Student: The target is a PepSY domain-containing protein from Chloroflexota: MSLKSNKIRSISKKVYKKFPDLKNVTPTIVEQSLPNVDNSKDTNPTSHYQITYKSIAQLPDGNTMNKIVKVLANSNGKIIKMSLSK

The starting minibinder is: MSARQRVVLRMVRDLRIYFNLMGMTPEKRAILDRFERDARAGRMPSARHYRAYFRELERVAPDDARILRLFLRSLEADLRKLQ

Predicted structure:
């Protein structure tokens, strides 16, 4: 099962609202089977998706800055966790 | 290997997958390595043993506490199915 493109667009809108400089970044997506964290009565493994947004920005002093945002989402497009790393 | 050991080891594998995706650190890896060794050695006869590892993980990964508690619920549900 794959994550549908309308759900990727919905997730991306939330990411871009919080991090506007990622607006034109095409994310990469990795599928993994993990316990279902959305339903406490049915924890059977289900598909989850890591969606990674990465950009490299040039700073005014000539240095660069990497910005990496990772989103873990379920197959319905619900964001389970969002993290910013350097 | 017992069914209990197999269920616990599968949970350790899932935790490793989760942290590899979201941000592994040497502290998290060390806790998971010890958790795996104890599970393989049969040193987890009761719930307090694996719950202690989840508490260690919550301490070093406080931003993941909600998800860790859901993983623990999944482990305990799977263990109940063996009874």
């Amino acid at each position: 099962m794959s994550l549908k493109s309308n759900k990727i667009r919905s997730i991306s809108k939330k990411v871009y609202k919080k991090f506007p400089d990622l607006k034109n970044v095409t994310p990469t997506i990795v599928e993994q089977s993990l316990p279902n964290v959305d339903n406490s009565k049915d924890t059977n493994p289900t598909s989850h998706y890591q969606i990674t947004y990465k950009s490299i920005a040039q700073l005014p002093d000539g240095n660069t800055m990497n910005k990496i945002v990772k989103v873990l989402a379920n197959s319905n497009g619900k964001i389970i966790k969002m993290s910013l790393s350097k | 290997m017992s069914a209990r050991q197999r269920v616990v080891l599968r949970m350790v594998r899932d935790l490793r997958i989760y942290f590899n995706l979201m941000g592994m650190t040497p502290e998290k890896r060390a806790i998971l390595d010890r958790f795996e060794r104890d599970a393989r050695a049969g040193r987890m006869p009761s719930a307090r043993h694996y719950r202690a590892y989840f508490r260690e993980l919550e301490r070093v990964a406080p931003d993941d506490a909600r998800i860790l508690r859901l993983f623990l619920r999944s482990l305990e549900a799977d263990l109940r199915k063996l009874q």

Where do they meet?

Tutor: Binder helix 1 lies against target strand residues including Q32, L34, P35, Q50, K70 and L72. Helix 4 reaches target P35, I80, K81 and the loop from V37 to N44. All structures and binding effects here are computed, not measured.

Student: Binder S74 rests against target P35. What does S74D do?

Tutor: It is predicted to weaken binding greatly, and no reliable pose emerges. Aspartate may be too large or too costly to bury here.

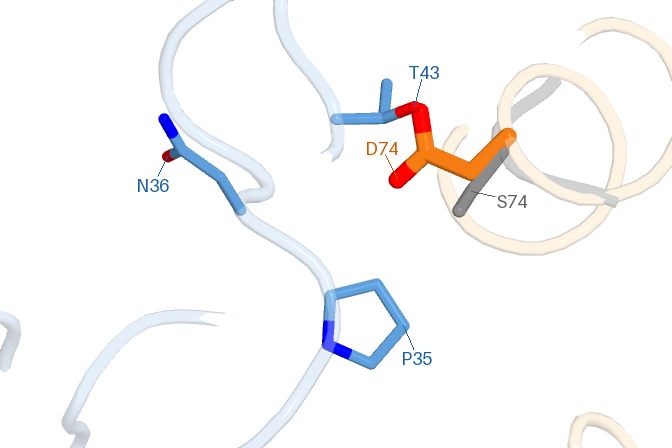
S74D overlaid on the earlier pose, with the old side chain gray, the new orange, and target P35, N36 and T43 blue. These views use one predicted model apiece and draw its polar contacts as dashes; a bond that most other predictions lack is treated as absent in the text.

Student: And L70N, where the binder's leucine touches target V37?

Tutor: It ranks higher and becomes the working design. Asparagine keeps that contact, touches target S40 and hydrogen-bonds to the target V37 backbone, while binder R66 gains a salt bridge to target D38. An amide probably suits the loop's exposed backbone.

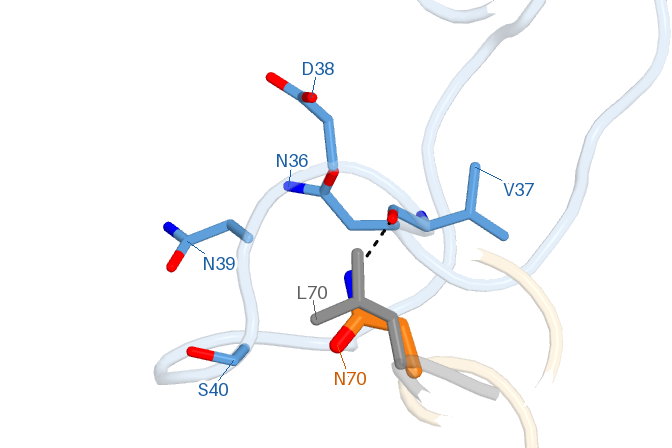
L70N with target N36, V37, D38, N39 and S40.

Student: Binder M22 lies against target K70, L72 and K81. What about M22F?

Tutor: The modelled interaction gets weaker. The ring keeps those partners and adds target S83, but binder L21 loses target Q32 and binder I67 loses target K81. In this setting, fitting the ring may disturb other packing.

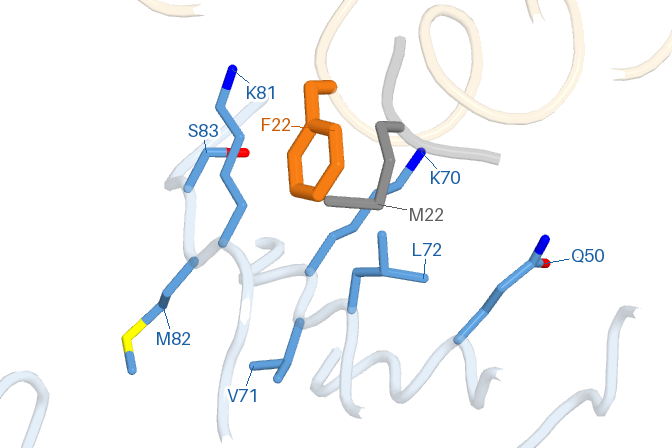
M22F with target K70, L72, K81 and S83.

Student: Binder D14 touches target L34 and P35, and binder loop residue D64 forms a salt bridge with target K81. How does D14W+D64E fare?

Tutor: It ranks lower. Tryptophan adds target P45, glutamate keeps the bridge, and binder D63 also pairs with target K81. These gains don't explain the decline, and neither substitution can be singled out.

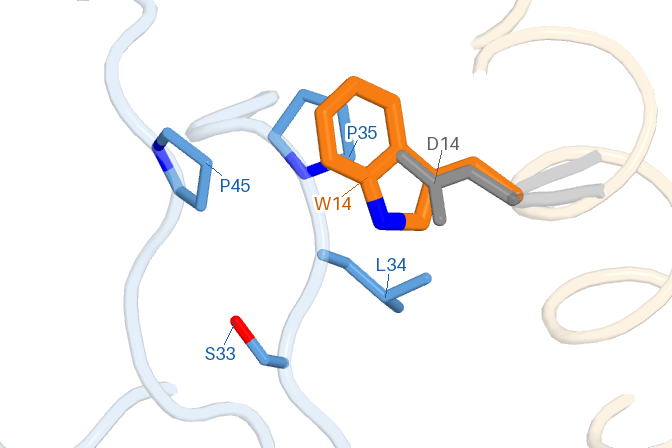
D14W with target S33, L34, P35 and P45.

Student: I17M+D64G changes that bridging aspartate, plus a binder isoleucine touching target Q32 and L34. What happens?

Tutor: The pair is computed to be highly unfavorable, leaving the binder's placement uncertain. Glycine removes the charge and may loosen the loop, though flexible methionine could also fit poorly.

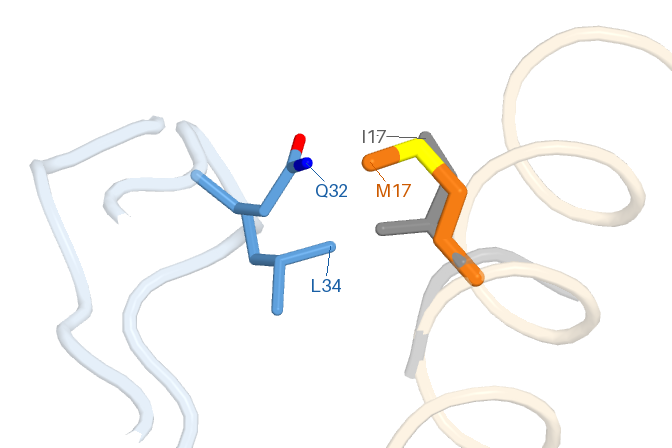
I17M overlaid on the earlier pose, with target Q32 and L34.

Student: Binder I67 sits against target V37, I80 and K81. What of I67Q?

Tutor: This design ranks far lower, with no dependable pose. A polar amide is probably ill-suited to this largely nonpolar patch.

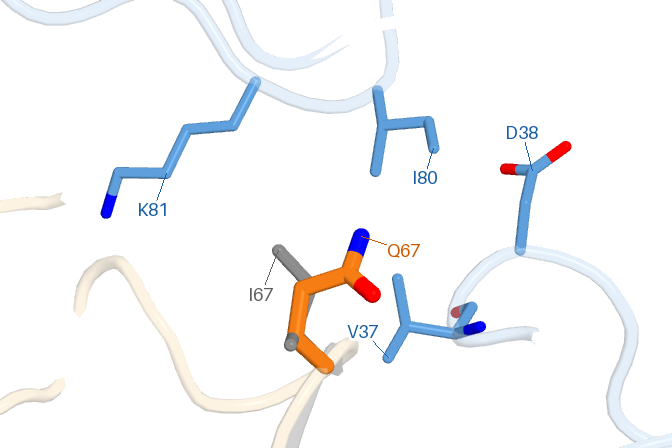
I67Q on the earlier pose, with target V37, D38, I80 and K81.

Student: What about M22E+R66D? The methionine touches target K70, L72 and K81, and the arginine bonds to target D38 and the I80 backbone.

Tutor: Binding is predicted to weaken sharply, and no convincing complex forms. Aspartate could repel target D38, while glutamate could spoil nonpolar packing despite the nearby lysines. Either might be responsible.

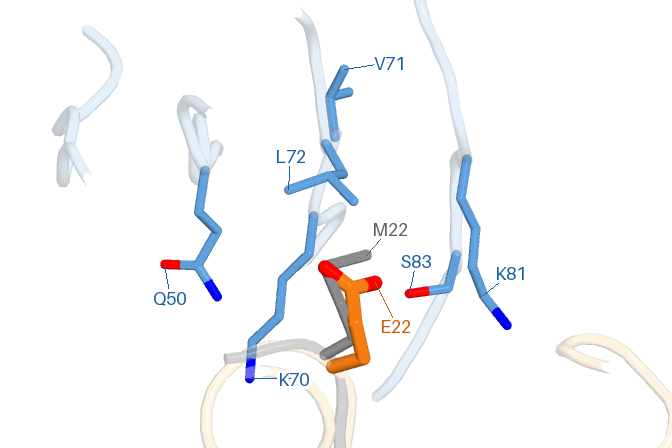
M22E on the earlier pose, with target K70, L72 and K81.

Student: And M22R+D64R, at two binder positions that contact target K81?

Tutor: It is computed to be very unfavorable, with the pose unresolved. Both arginines would bring positive charge toward target lysines, so repulsion is plausible, but their effects aren't separated.

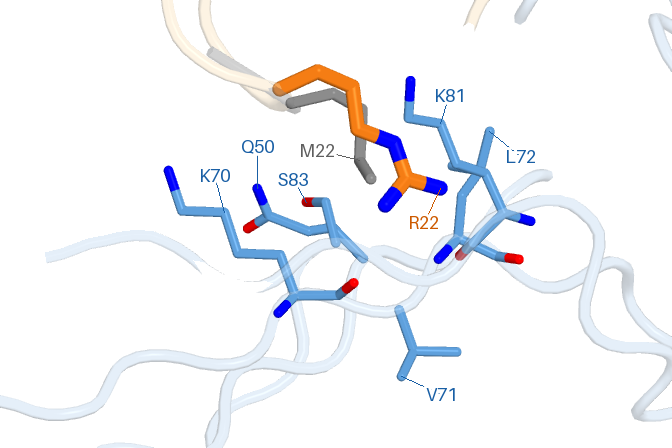
M22R on the earlier pose, with target K70, L72 and K81.

Student: Binder Y18 leans on target L72. Does Y18F matter?

Tutor: The ranking is essentially unchanged, so tyrosine stays. Phenylalanine makes the same contact, suggesting that the hydroxyl adds little.

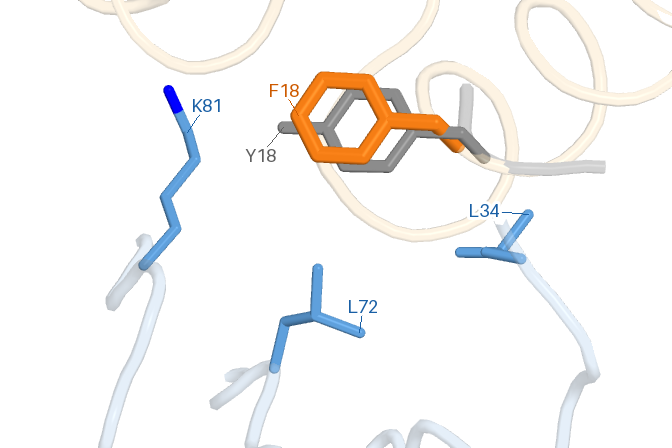
Y18F with target L34, L72 and K81.

Student: Binder A77, on helix 4, has no consistent target partner. What does A77F do?

Tutor: The modelled interaction gets much weaker, and the binder cannot be placed reliably. The contacts offer no explanation, though a bulky ring might crowd the target loop.

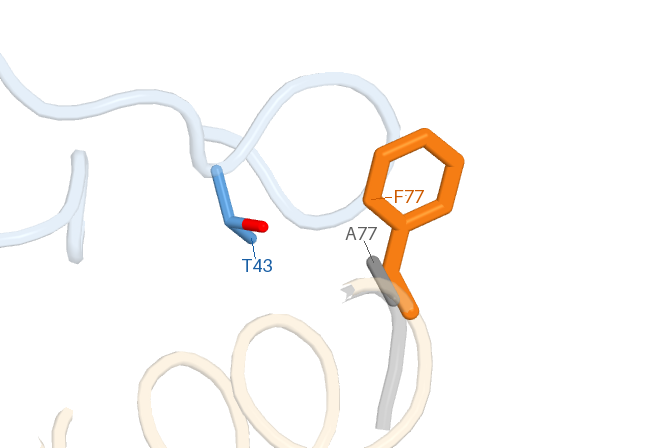
A77F on the earlier pose, with target T43.

Student: Returning to the binder methionine beside target K70, L72 and K81, how does M22H do?

Tutor: It ranks far lower and yields no trustworthy pose. Histidine's polar ring probably replaces the hydrophobic contact poorly, consistent with the designs carrying charges here.

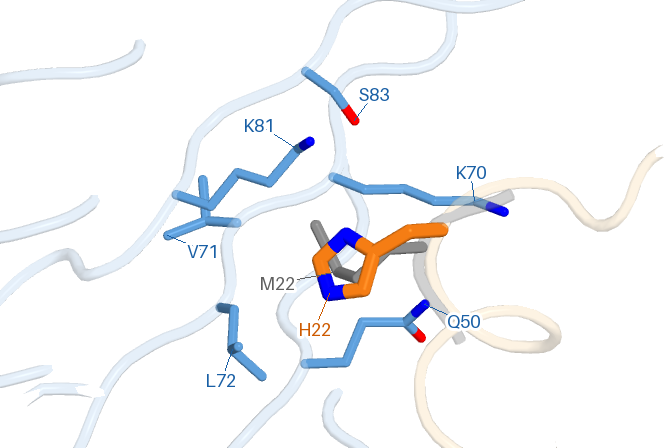
M22H on the earlier pose, with target K70, L72 and K81.

Student: Binder F71 covers target P35 and V37. What about F71A?

Tutor: It is predicted to weaken binding severely, with no settled arrangement. A methyl group likely cannot span that hydrophobic surface.

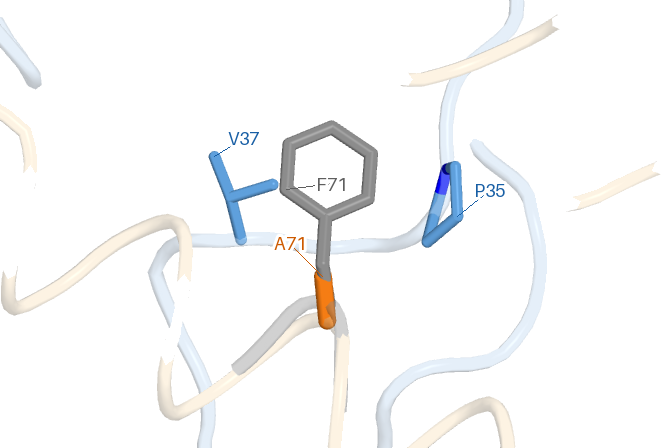
F71A on the earlier pose, with target P35 and V37.

Student: Binder L21 touches target V30, Q32 and Q50, and its backbone hydrogen-bonds to target Q50 and K70. What does L21F do?

Tutor: It is predicted to strengthen binding greatly, and joins L70N in the working design. Phenylalanine lies against target Q50, I51, K70, V71 and L72, keeping the backbone bond to K70. Its broad face probably covers the strands better, even though binder M22 loses target K70 and L72.

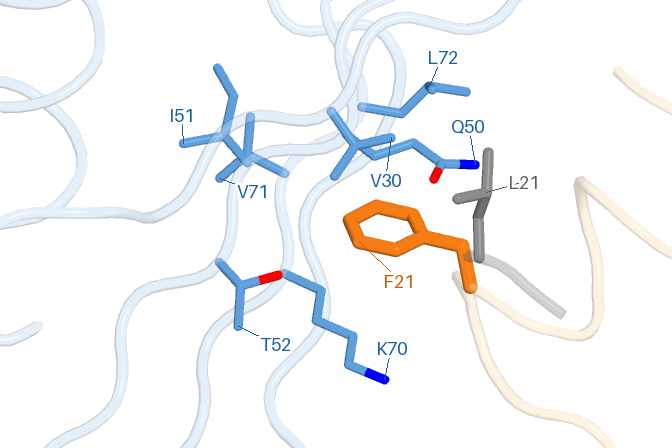
L21F with target Q50, I51, K70, V71 and L72.

Student: And I17P, at the binder position touching target Q32 and L34?

Tutor: That is computed to be strongly unfavorable. Proline keeps target Q32, but both it and binder D14 lose target L34, while binder M11 picks up target P35. Proline offers less reach and no backbone NH, so it may distort helix 1.

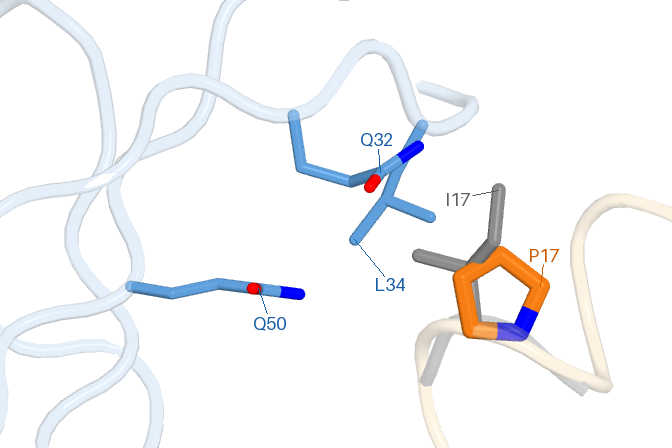
I17P with target Q32, L34 and Q50.

Student: Binder S74 now touches target P35 and T43, hydrogen-bonding with the latter. What about S74N?

Tutor: The design ranks much lower. Asparagine touches both, but trades the bonds with target T43 for one to the target N36 backbone. Together with S74D, this suggests that serine's small size and bonding geometry matter.

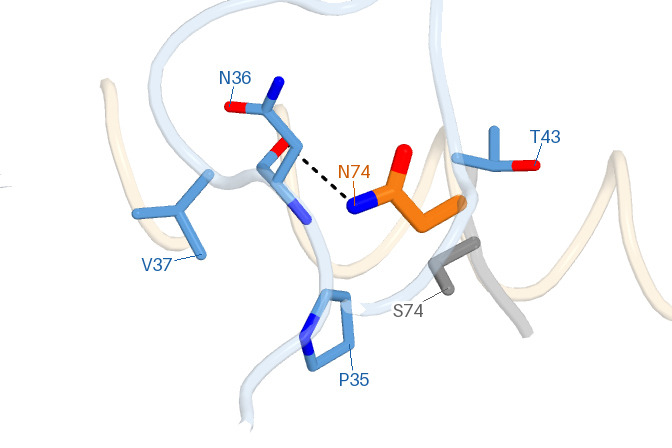
S74N with target P35, N36, V37 and T43.

Student: Binder F21 spans target Q50, I51, K70, V71 and L72. How does F21M compare?

Tutor: The modelled interaction gets far weaker. Methionine lies against target Q32 and Q50, much as leucine does, and binder M22 regains target K70 and L72. Hydrophobicity alone seems insufficient to replace the flat ring.

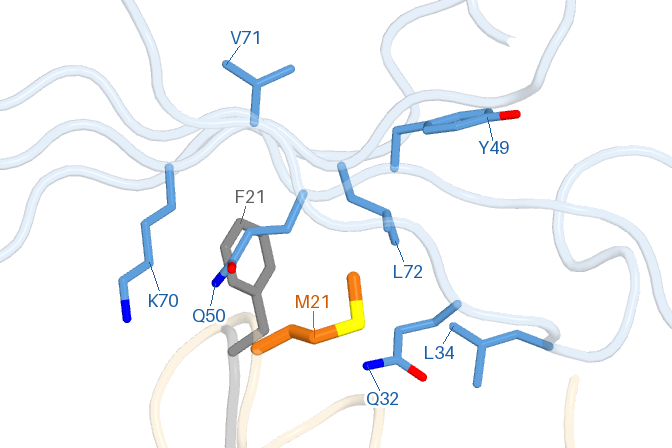
F21M with target Q32, Q50, K70, V71 and L72.

Student: Binder D14 touches target L34 and P35, while binder M22 now touches only target K81. What does D14Y+M22F give?

Tutor: It is computed to be favorable and becomes the working design. Tyrosine adds target S33 and P45, and phenylalanine reaches target K70, L72, K81 and S83. The binder I17 backbone gains a hydrogen bond to target Q50, though binder F21 loses target I51 and binder I67 loses target V37. Since M22F alone ranks lower beside binder L21, either tyrosine supplies the gain or the new surroundings suit the ring better.

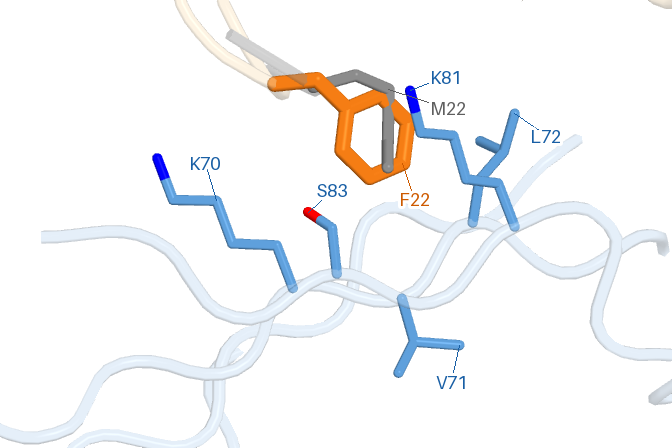
M22F with target K70, V71, L72, K81 and S83.

Student: Which design is best overall?

Tutor: The one carrying D14Y+L21F+M22F+L70N, which ranks far higher than the start and has a confidently predicted interface: MSARQRVVLRMVRYLRIYFNFFGMTPEKRAILDRFERDARAGRMPSARHYRAYFRELERVAPDDARILRNFLRSLEADLRKLQ

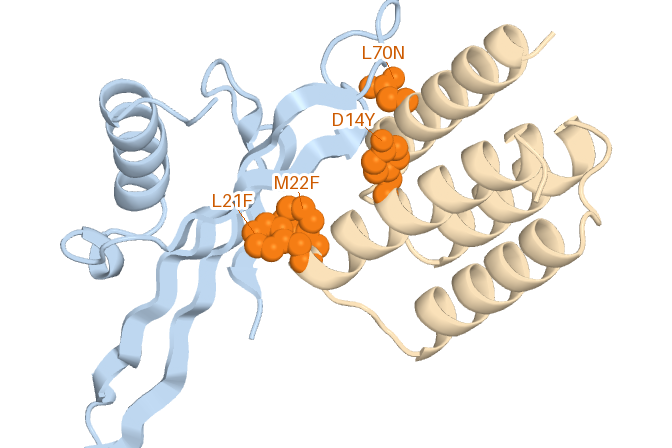
The final complex, with the target pale blue, the binder pale orange and the changed side chains as orange spheres.

Student: So what does this target want from a binder?

Tutor: The predictions favor hydrophobic packing on the target's strands and compact polar groups along its loop. On binder helix 1, that means an aromatic F21, with I17 against target L34 and either tyrosine or phenylalanine at 18. Binder Y14 and F22 are supported only as a pair, alongside F21. On binder helix 4, they favor nonpolar I67 and F71, with N70 and a small S74 hydrogen-bonding to the target's backbone. Binder D64, facing target K81, and binder R66 seem worth keeping, though neither is changed alone.

On the binder, the predictions disfavor proline at 17, methionine at 21, polar residues at 22 or 67, alanine at 71, aspartate or asparagine at 74, and a bulky ring at 77.